# Varying a nanobody against actin-binding Rho-activating protein

The target is actin-binding Rho-activating protein, or possibly one domain of it: MDDAHSHVSREVLELCLVIRQIGKSQEDGRAAVEFGRLFEHYVTISNKVVGVLLRARRQGLVHFEGEMLWQGRDDHVLIMLL

The starting nanobody is: QVQLVETGGGLVQPGGSLRLSCTASGFSLDSDGNFWVRQAPGKGLEWLSGIEGEDGTISYARSVKGRFTISRDNAKNTLYLQMNSLQPDDTAVYFCVKLIIDRSRGGPSVYWGQGTQVTVSS

The site is mostly helical, running along target residues Arg10 to Ile22 and a second stretch around His41 and Thr44. The nanobody's framework covers target Arg10 and Leu13, its CDR1 and CDR2 loops meet Leu17, Arg20 and Gln21, and CDR3 reaches from Glu14 across to Thr44. Numbering is sequential along each chain, with no antibody scheme applied.

Every structure and every change in binding here comes from computation, not measurement. Each variant is built from and compared with the best design so far, called the parent.

1. What happens when leucine 99 goes to methionine and glycine 106 to glutamate, both in CDR3? The variant is expected to be a weaker binder, so the parent stays. Its Leu99 rests on target Leu17, Val18 and Gln21, while the Gly106 backbone hydrogen-bonds to target Thr44. The variant cannot be placed reliably, leaving the cause unclear.

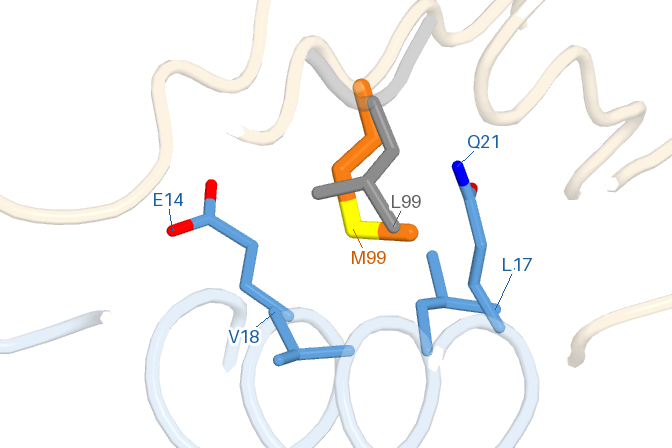
Leucine 99 to methionine near target Leu17, Val18 and Gln21, with the old side chain gray, the new one orange and the target blue. The close-ups each come from a single predicted structure, whose polar contacts are dashed; the text follows the consensus of the predictions, so the two can differ.

2. How about aspartate 32 to proline in CDR1, with glutamate 52 to glutamine in CDR2? This is expected to be a stronger binder and becomes the parent. Position 32 still grazes target Gln21, and 52 still leans on target Arg20. Nearby, however, binder Phe35 reaches that arginine and the Gly53 backbone bonds to Gln21. The pair may help the loops settle, though neither mutation can be credited alone.

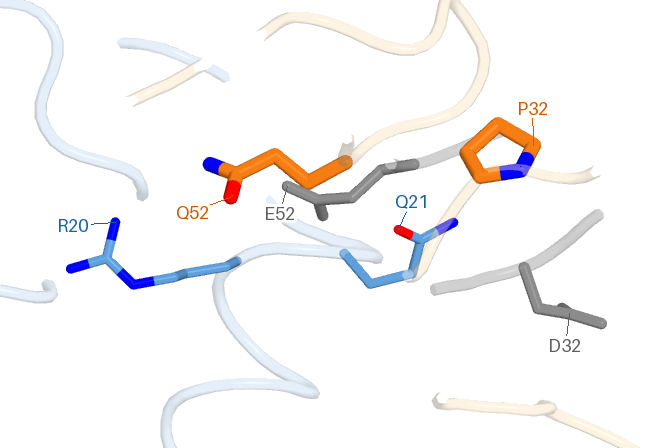
Glutamate 52 to glutamine and aspartate 32 to proline, beside target Arg20 and Gln21.

3. What if glutamine 52 now goes to histidine, and glycine 106 to arginine? A stronger binder is expected, and both mutations carry forward. Where Gln52 only lies against target Arg20, His52 also hydrogen-bonds to its backbone and touches Gln21. Arg106 gives up glycine's backbone bonds to target Thr44. The compact, polar histidine ring is therefore the likelier contributor, although it is not tested alone.

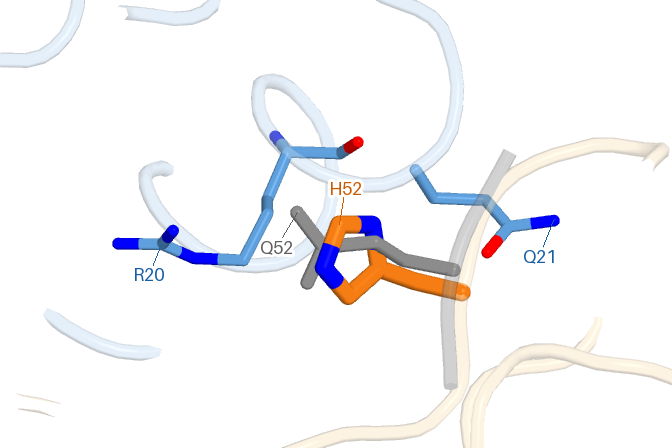
Glutamine 52 to histidine, with target Arg20 and Gln21.

4. How does proline 32 to histidine fare with histidine 52 to tryptophan? The result is expected to be a weaker binder and is dropped. Trp52 spreads over target Leu17, Arg20 and Gln21 but lacks the bond to the Arg20 backbone, and His32 makes no lasting contact. Covering more surface apparently does not make up for what the pair disturbs.

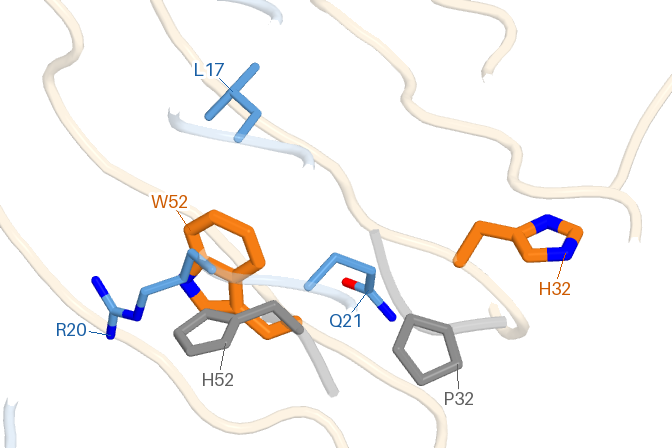
Histidine 52 to tryptophan and proline 32 to histidine, near target Leu17, Arg20 and Gln21.

5. What comes of proline 32 to isoleucine with glycine 53 to histidine in CDR2? Predicted binding is about the same, so the parent remains. Ile32 sits clear of the target, while His53 both hydrogen-bonds to target Gln21 and rests against it. Binder His52 leaves target Arg20 and bonds to the Gln21 backbone instead, suggesting an even trade.

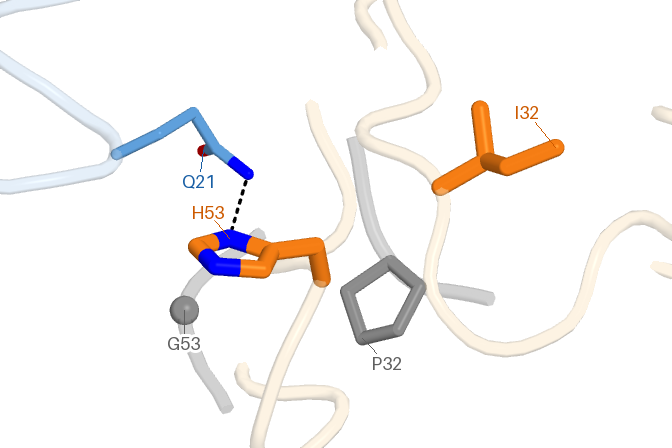
Glycine 53 to histidine and proline 32 to isoleucine by target Gln21, with the old binder laid onto the new pose.

6. What about phenylalanine 35 to glutamine in CDR1, plus leucine 99 to alanine? This variant is expected to be a far weaker binder and is set aside. Gln35 still meets target Leu17, but Ala99 loses leucine's hold on target Leu17, Val18 and Gln21. Binder His52 also loses its hydrogen bond. Both mutations remove hydrophobic bulk, probably leaving the middle of the site poorly covered.

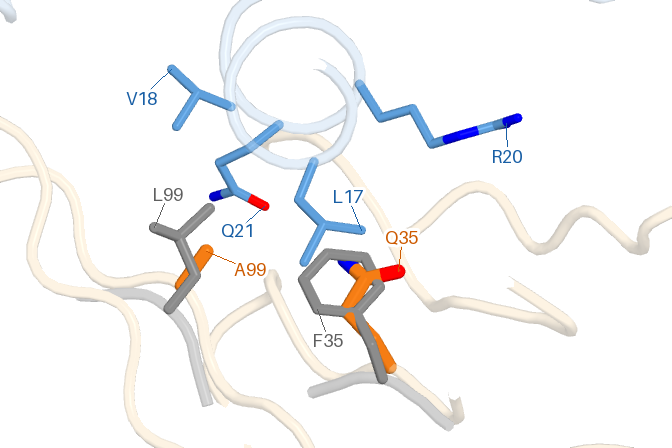
Leucine 99 to alanine and phenylalanine 35 to glutamine, with target Leu17, Val18, Arg20 and Gln21.

7. Where do proline 32 to tyrosine and, in CDR2, serine 59 to tryptophan lead? A far weaker binder is expected, and the parent stays. Tyr32, like proline, only brushes target Gln21. Trp59 settles on target Arg20, which serine hardly reaches, while binder Trp47 leaves that arginine. Framework backbone bonds to target Ser6 and Val8 vanish too, hinting at a shifted fit.

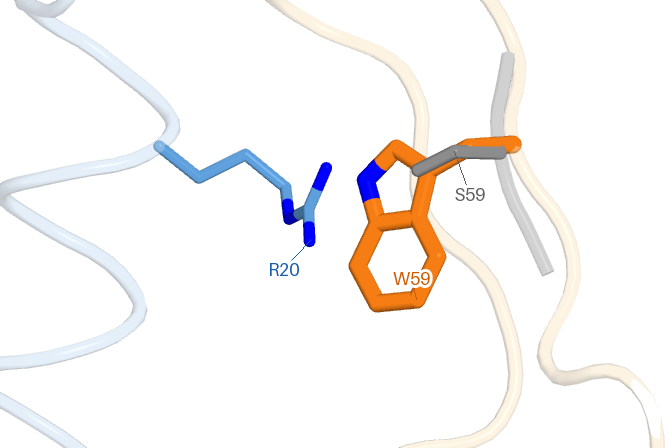
Serine 59 to tryptophan, next to target Arg20.

8. And proline 32 to tyrosine with glycine 53 to alanine? This too is expected to be a far weaker binder and is discarded. Tyr32 stays peripheral, and Ala53 loses glycine's backbone bond to target Gln21. The bonds from binder His52 to target Arg20 and binder Gly44 to target Ser6 also go. Since variant 7 shares Tyr32, alanine cannot simply take the blame.

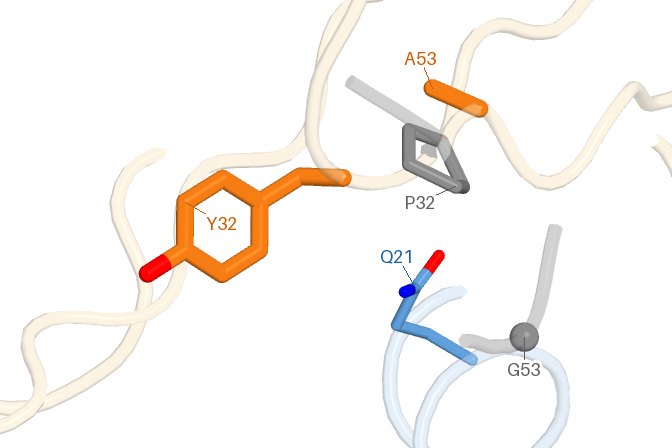
Glycine 53 to alanine and proline 32 to tyrosine by target Gln21, with the old binder laid onto the new pose.

9. What do phenylalanine 35 to tyrosine and histidine 52 to proline do? The variant is expected to bind about as well as the parent, which is retained. Tyr35 stays on target Leu17 and adds a hydrogen bond to Gln21. Pro52 still touches target Arg20 and Gln21 but cannot donate histidine's bond. A backbone bond to Gln21 passes from binder Gly53 to Leu99, so gains and losses may cancel.

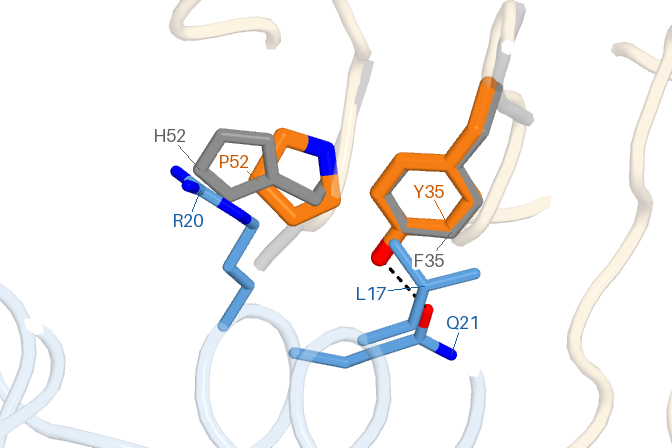
Histidine 52 to proline and phenylalanine 35 to tyrosine, near target Leu17, Arg20 and Gln21.

10. How does CDR3 take proline 108 to tyrosine and serine 109 to threonine? Expected binding is essentially unchanged, and neither is kept. Tyr108 retains proline's contacts with target Val18 and Tyr42 but not His41, while binder Ile101 picks up target Ile22. Position 109 has no persistent contact in either form.

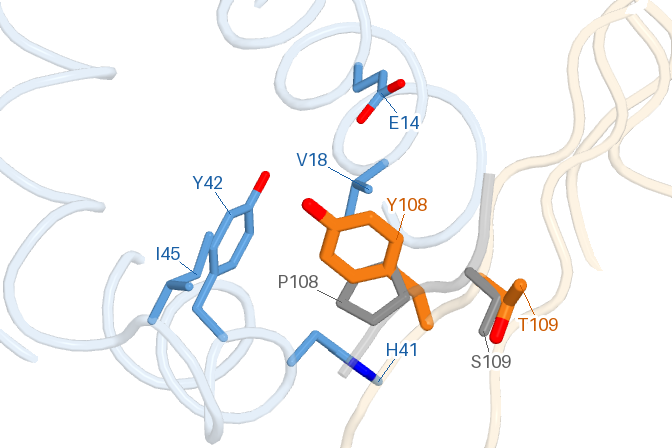
Proline 108 to tyrosine and serine 109 to threonine, with target Val18, His41 and Tyr42.

11. What if proline 108 goes to isoleucine, and glycine 53 to threonine? The prediction is a weaker binder, so the parent holds. Ile108 keeps proline's contacts and adds target Ile45, but Thr53 loses the backbone bond to target Gln21. Binder Trp47 also leaves target Leu17 and Arg20. These losses may outweigh new contacts near the target's N-terminus.

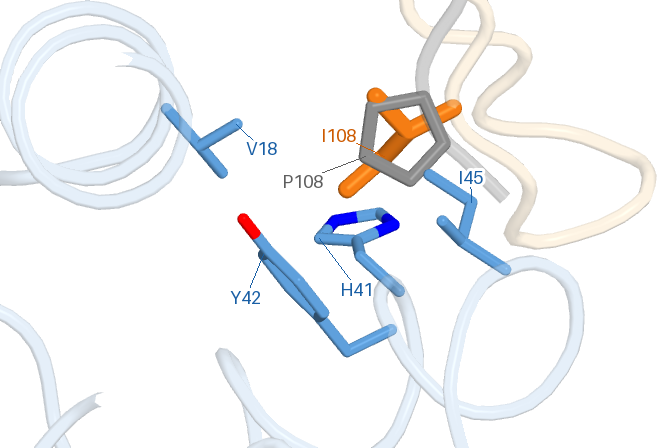
Proline 108 to isoleucine, among target Val18, His41, Tyr42 and Ile45.

12. How do glycine 33 to asparagine and phenylalanine 35 to tryptophan, both in CDR1, turn out? They are expected to make a far weaker binder and are dropped. In the parent, Gly33 skims target Gln21 and Phe35 sits on target Leu17. Enlarging both could crowd the helix, but there is no dependable model of this complex to show it.

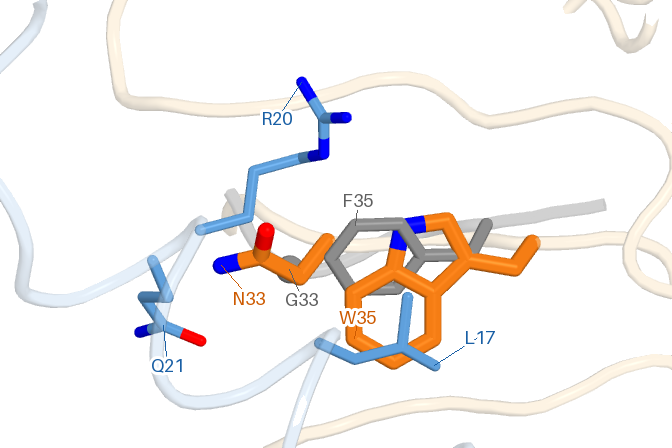
Phenylalanine 35 to tryptophan and glycine 33 to asparagine, near target Leu17, Arg20 and Gln21.

13. What about serine 59 to aspartate, with glycine 107 to threonine in CDR3? A binder of similar strength is expected, leaving the parent in place. Both positions start with only glancing contacts. Asp59 now forms a salt bridge with target Arg20, and Thr107 hydrogen-bonds to target His41 and Thr44 while touching Tyr42. The contacts do not explain why no gain follows.

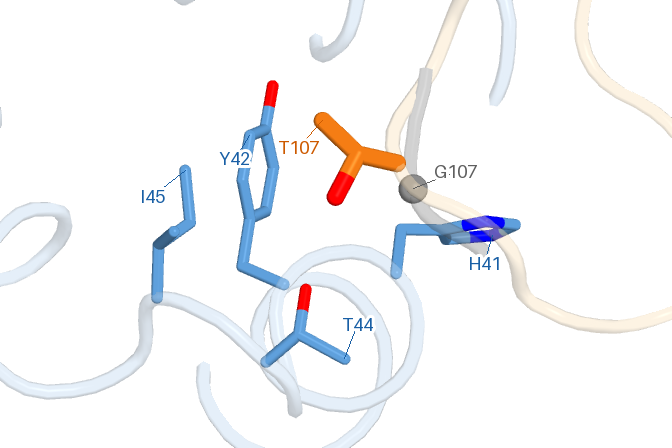
Glycine 107 to threonine, beside target His41, Tyr42 and Thr44.

14. What follows from glycine 33 to valine and, in CDR3, arginine 105 to isoleucine? This is expected to be a far weaker binder and is not kept. Val33 presses on target Gln21 and Ile105 engages target Thr44, both more closely than before. Yet binder His52 loses Gln21, and Leu99 loses target Leu17. A side chain at 33 may push its neighbors out of place.

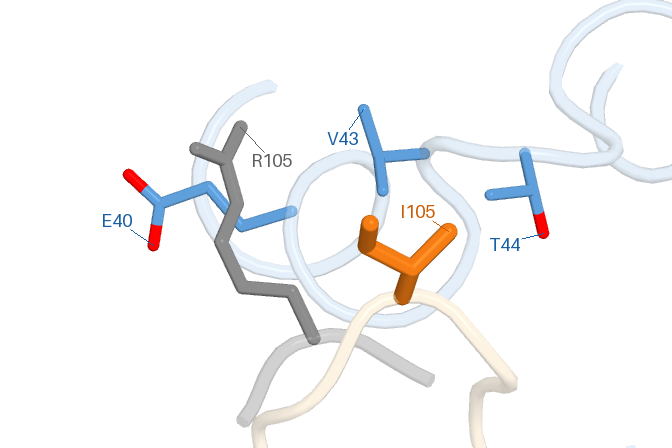
Arginine 105 to isoleucine, near target Glu40, Val43 and Thr44.

15. How does glycine 33 to isoleucine combine with leucine 99 to histidine? A far weaker binder is again expected, and the parent stands. No trustworthy pose emerges, so any reason is tentative. The pair adds bulk beside target Gln21 and puts a polar ring where leucine covers the target's hydrophobic Leu17 and Val18.

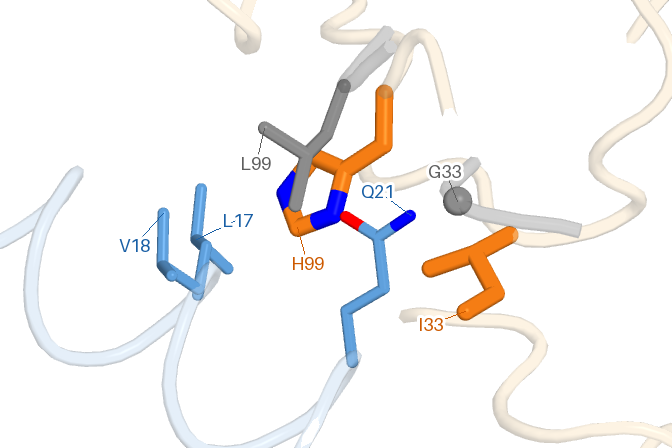
Leucine 99 to histidine and glycine 33 to isoleucine, with target Leu17, Val18 and Gln21.

16. What of histidine 52 to leucine, with isoleucine 101 to glutamine in CDR3? The variant is expected to be a far weaker binder and is left behind. Leu52 touches target Arg20 but loses the backbone bond and the Gln21 contact. Gln101 swaps isoleucine's packing on target Gln21 and His41 for a hydrogen bond to His41, perhaps a poor exchange for nonpolar cover.

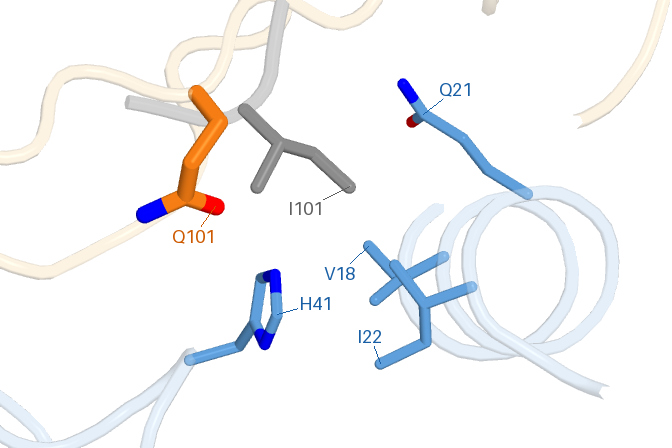
Isoleucine 101 to glutamine, among target Val18, Gln21, Ile22 and His41.

17. What happens with isoleucine 101 to phenylalanine and proline 108 to tyrosine? This is expected to be a stronger binder, and both are kept. Phe101 stays on target His41 but leaves Gln21. Tyr108 trades proline's contacts with target Val18 and Tyr42 for Gln21 and Ile22, still touches His41, and bonds through its backbone to His41 and Thr44. Variant 10 also carries Tyr108, without a gain, so Phe101 may be what lets it sit this way.

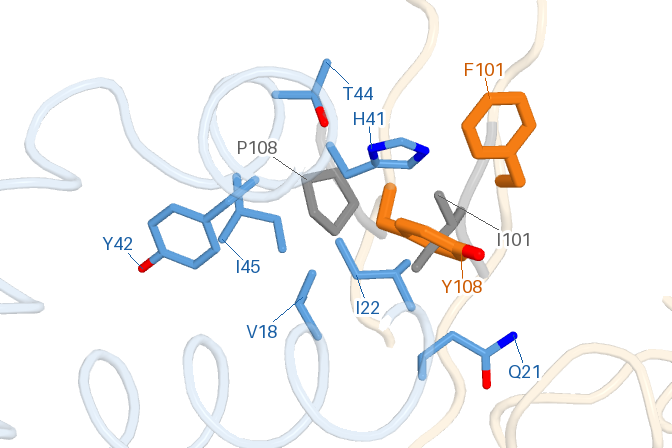
Proline 108 to tyrosine and isoleucine 101 to phenylalanine, with target Gln21, Ile22, His41 and Thr44.

Variant 17 is the best overall and is expected to be a far stronger binder than the start. It carries Pro32, His52, Phe101, Arg106 and Tyr108, and its interface is modelled with confidence.

Its sequence is: QVQLVETGGGLVQPGGSLRLSCTASGFSLDSPGNFWVRQAPGKGLEWLSGIHGEDGTISYARSVKGRFTISRDNAKNTLYLQMNSLQPDDTAVYFCVKLIFDRSRRGYSVYWGQGTQVTVSS

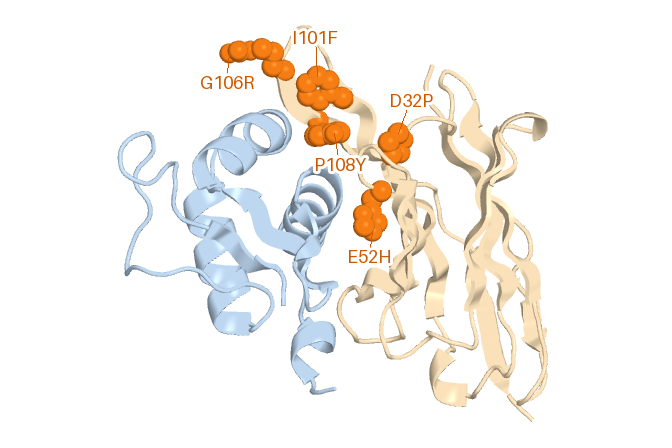
The final complex, with the target pale blue, the binder pale orange and side chains that differ from the start as orange spheres.

The predictions favor hydrophobic cover along the target's Arg10 to Ile22 helix. Binder Leu99 lies over target Leu17, Val18 and Gln21, flanked by an aromatic ring at 35 and Trp47. Framework Val37, Leu45 and Trp112, never varied here, cover the end around target Leu13. At target Arg20 and Gln21, the favored arrangement is a compact hydrogen-bonding histidine at binder position 52 beside glycine at 53, though Pro52 and His53 each hold level in variants with other bonds. Around target His41, the preference is for aromatics at 101 and 108 together.

The predictions argue against replacing binder Leu99, adding a side chain at Gly33 or placing tyrosine at 32. Every such variant is expected to be a weaker binder, although each carries a second mutation. Extra contacts at binder positions 59, 105 and 107 bring no predicted gain in the pairs tried, so the better bet is to preserve the central packing and the backbone hydrogen bonds around it.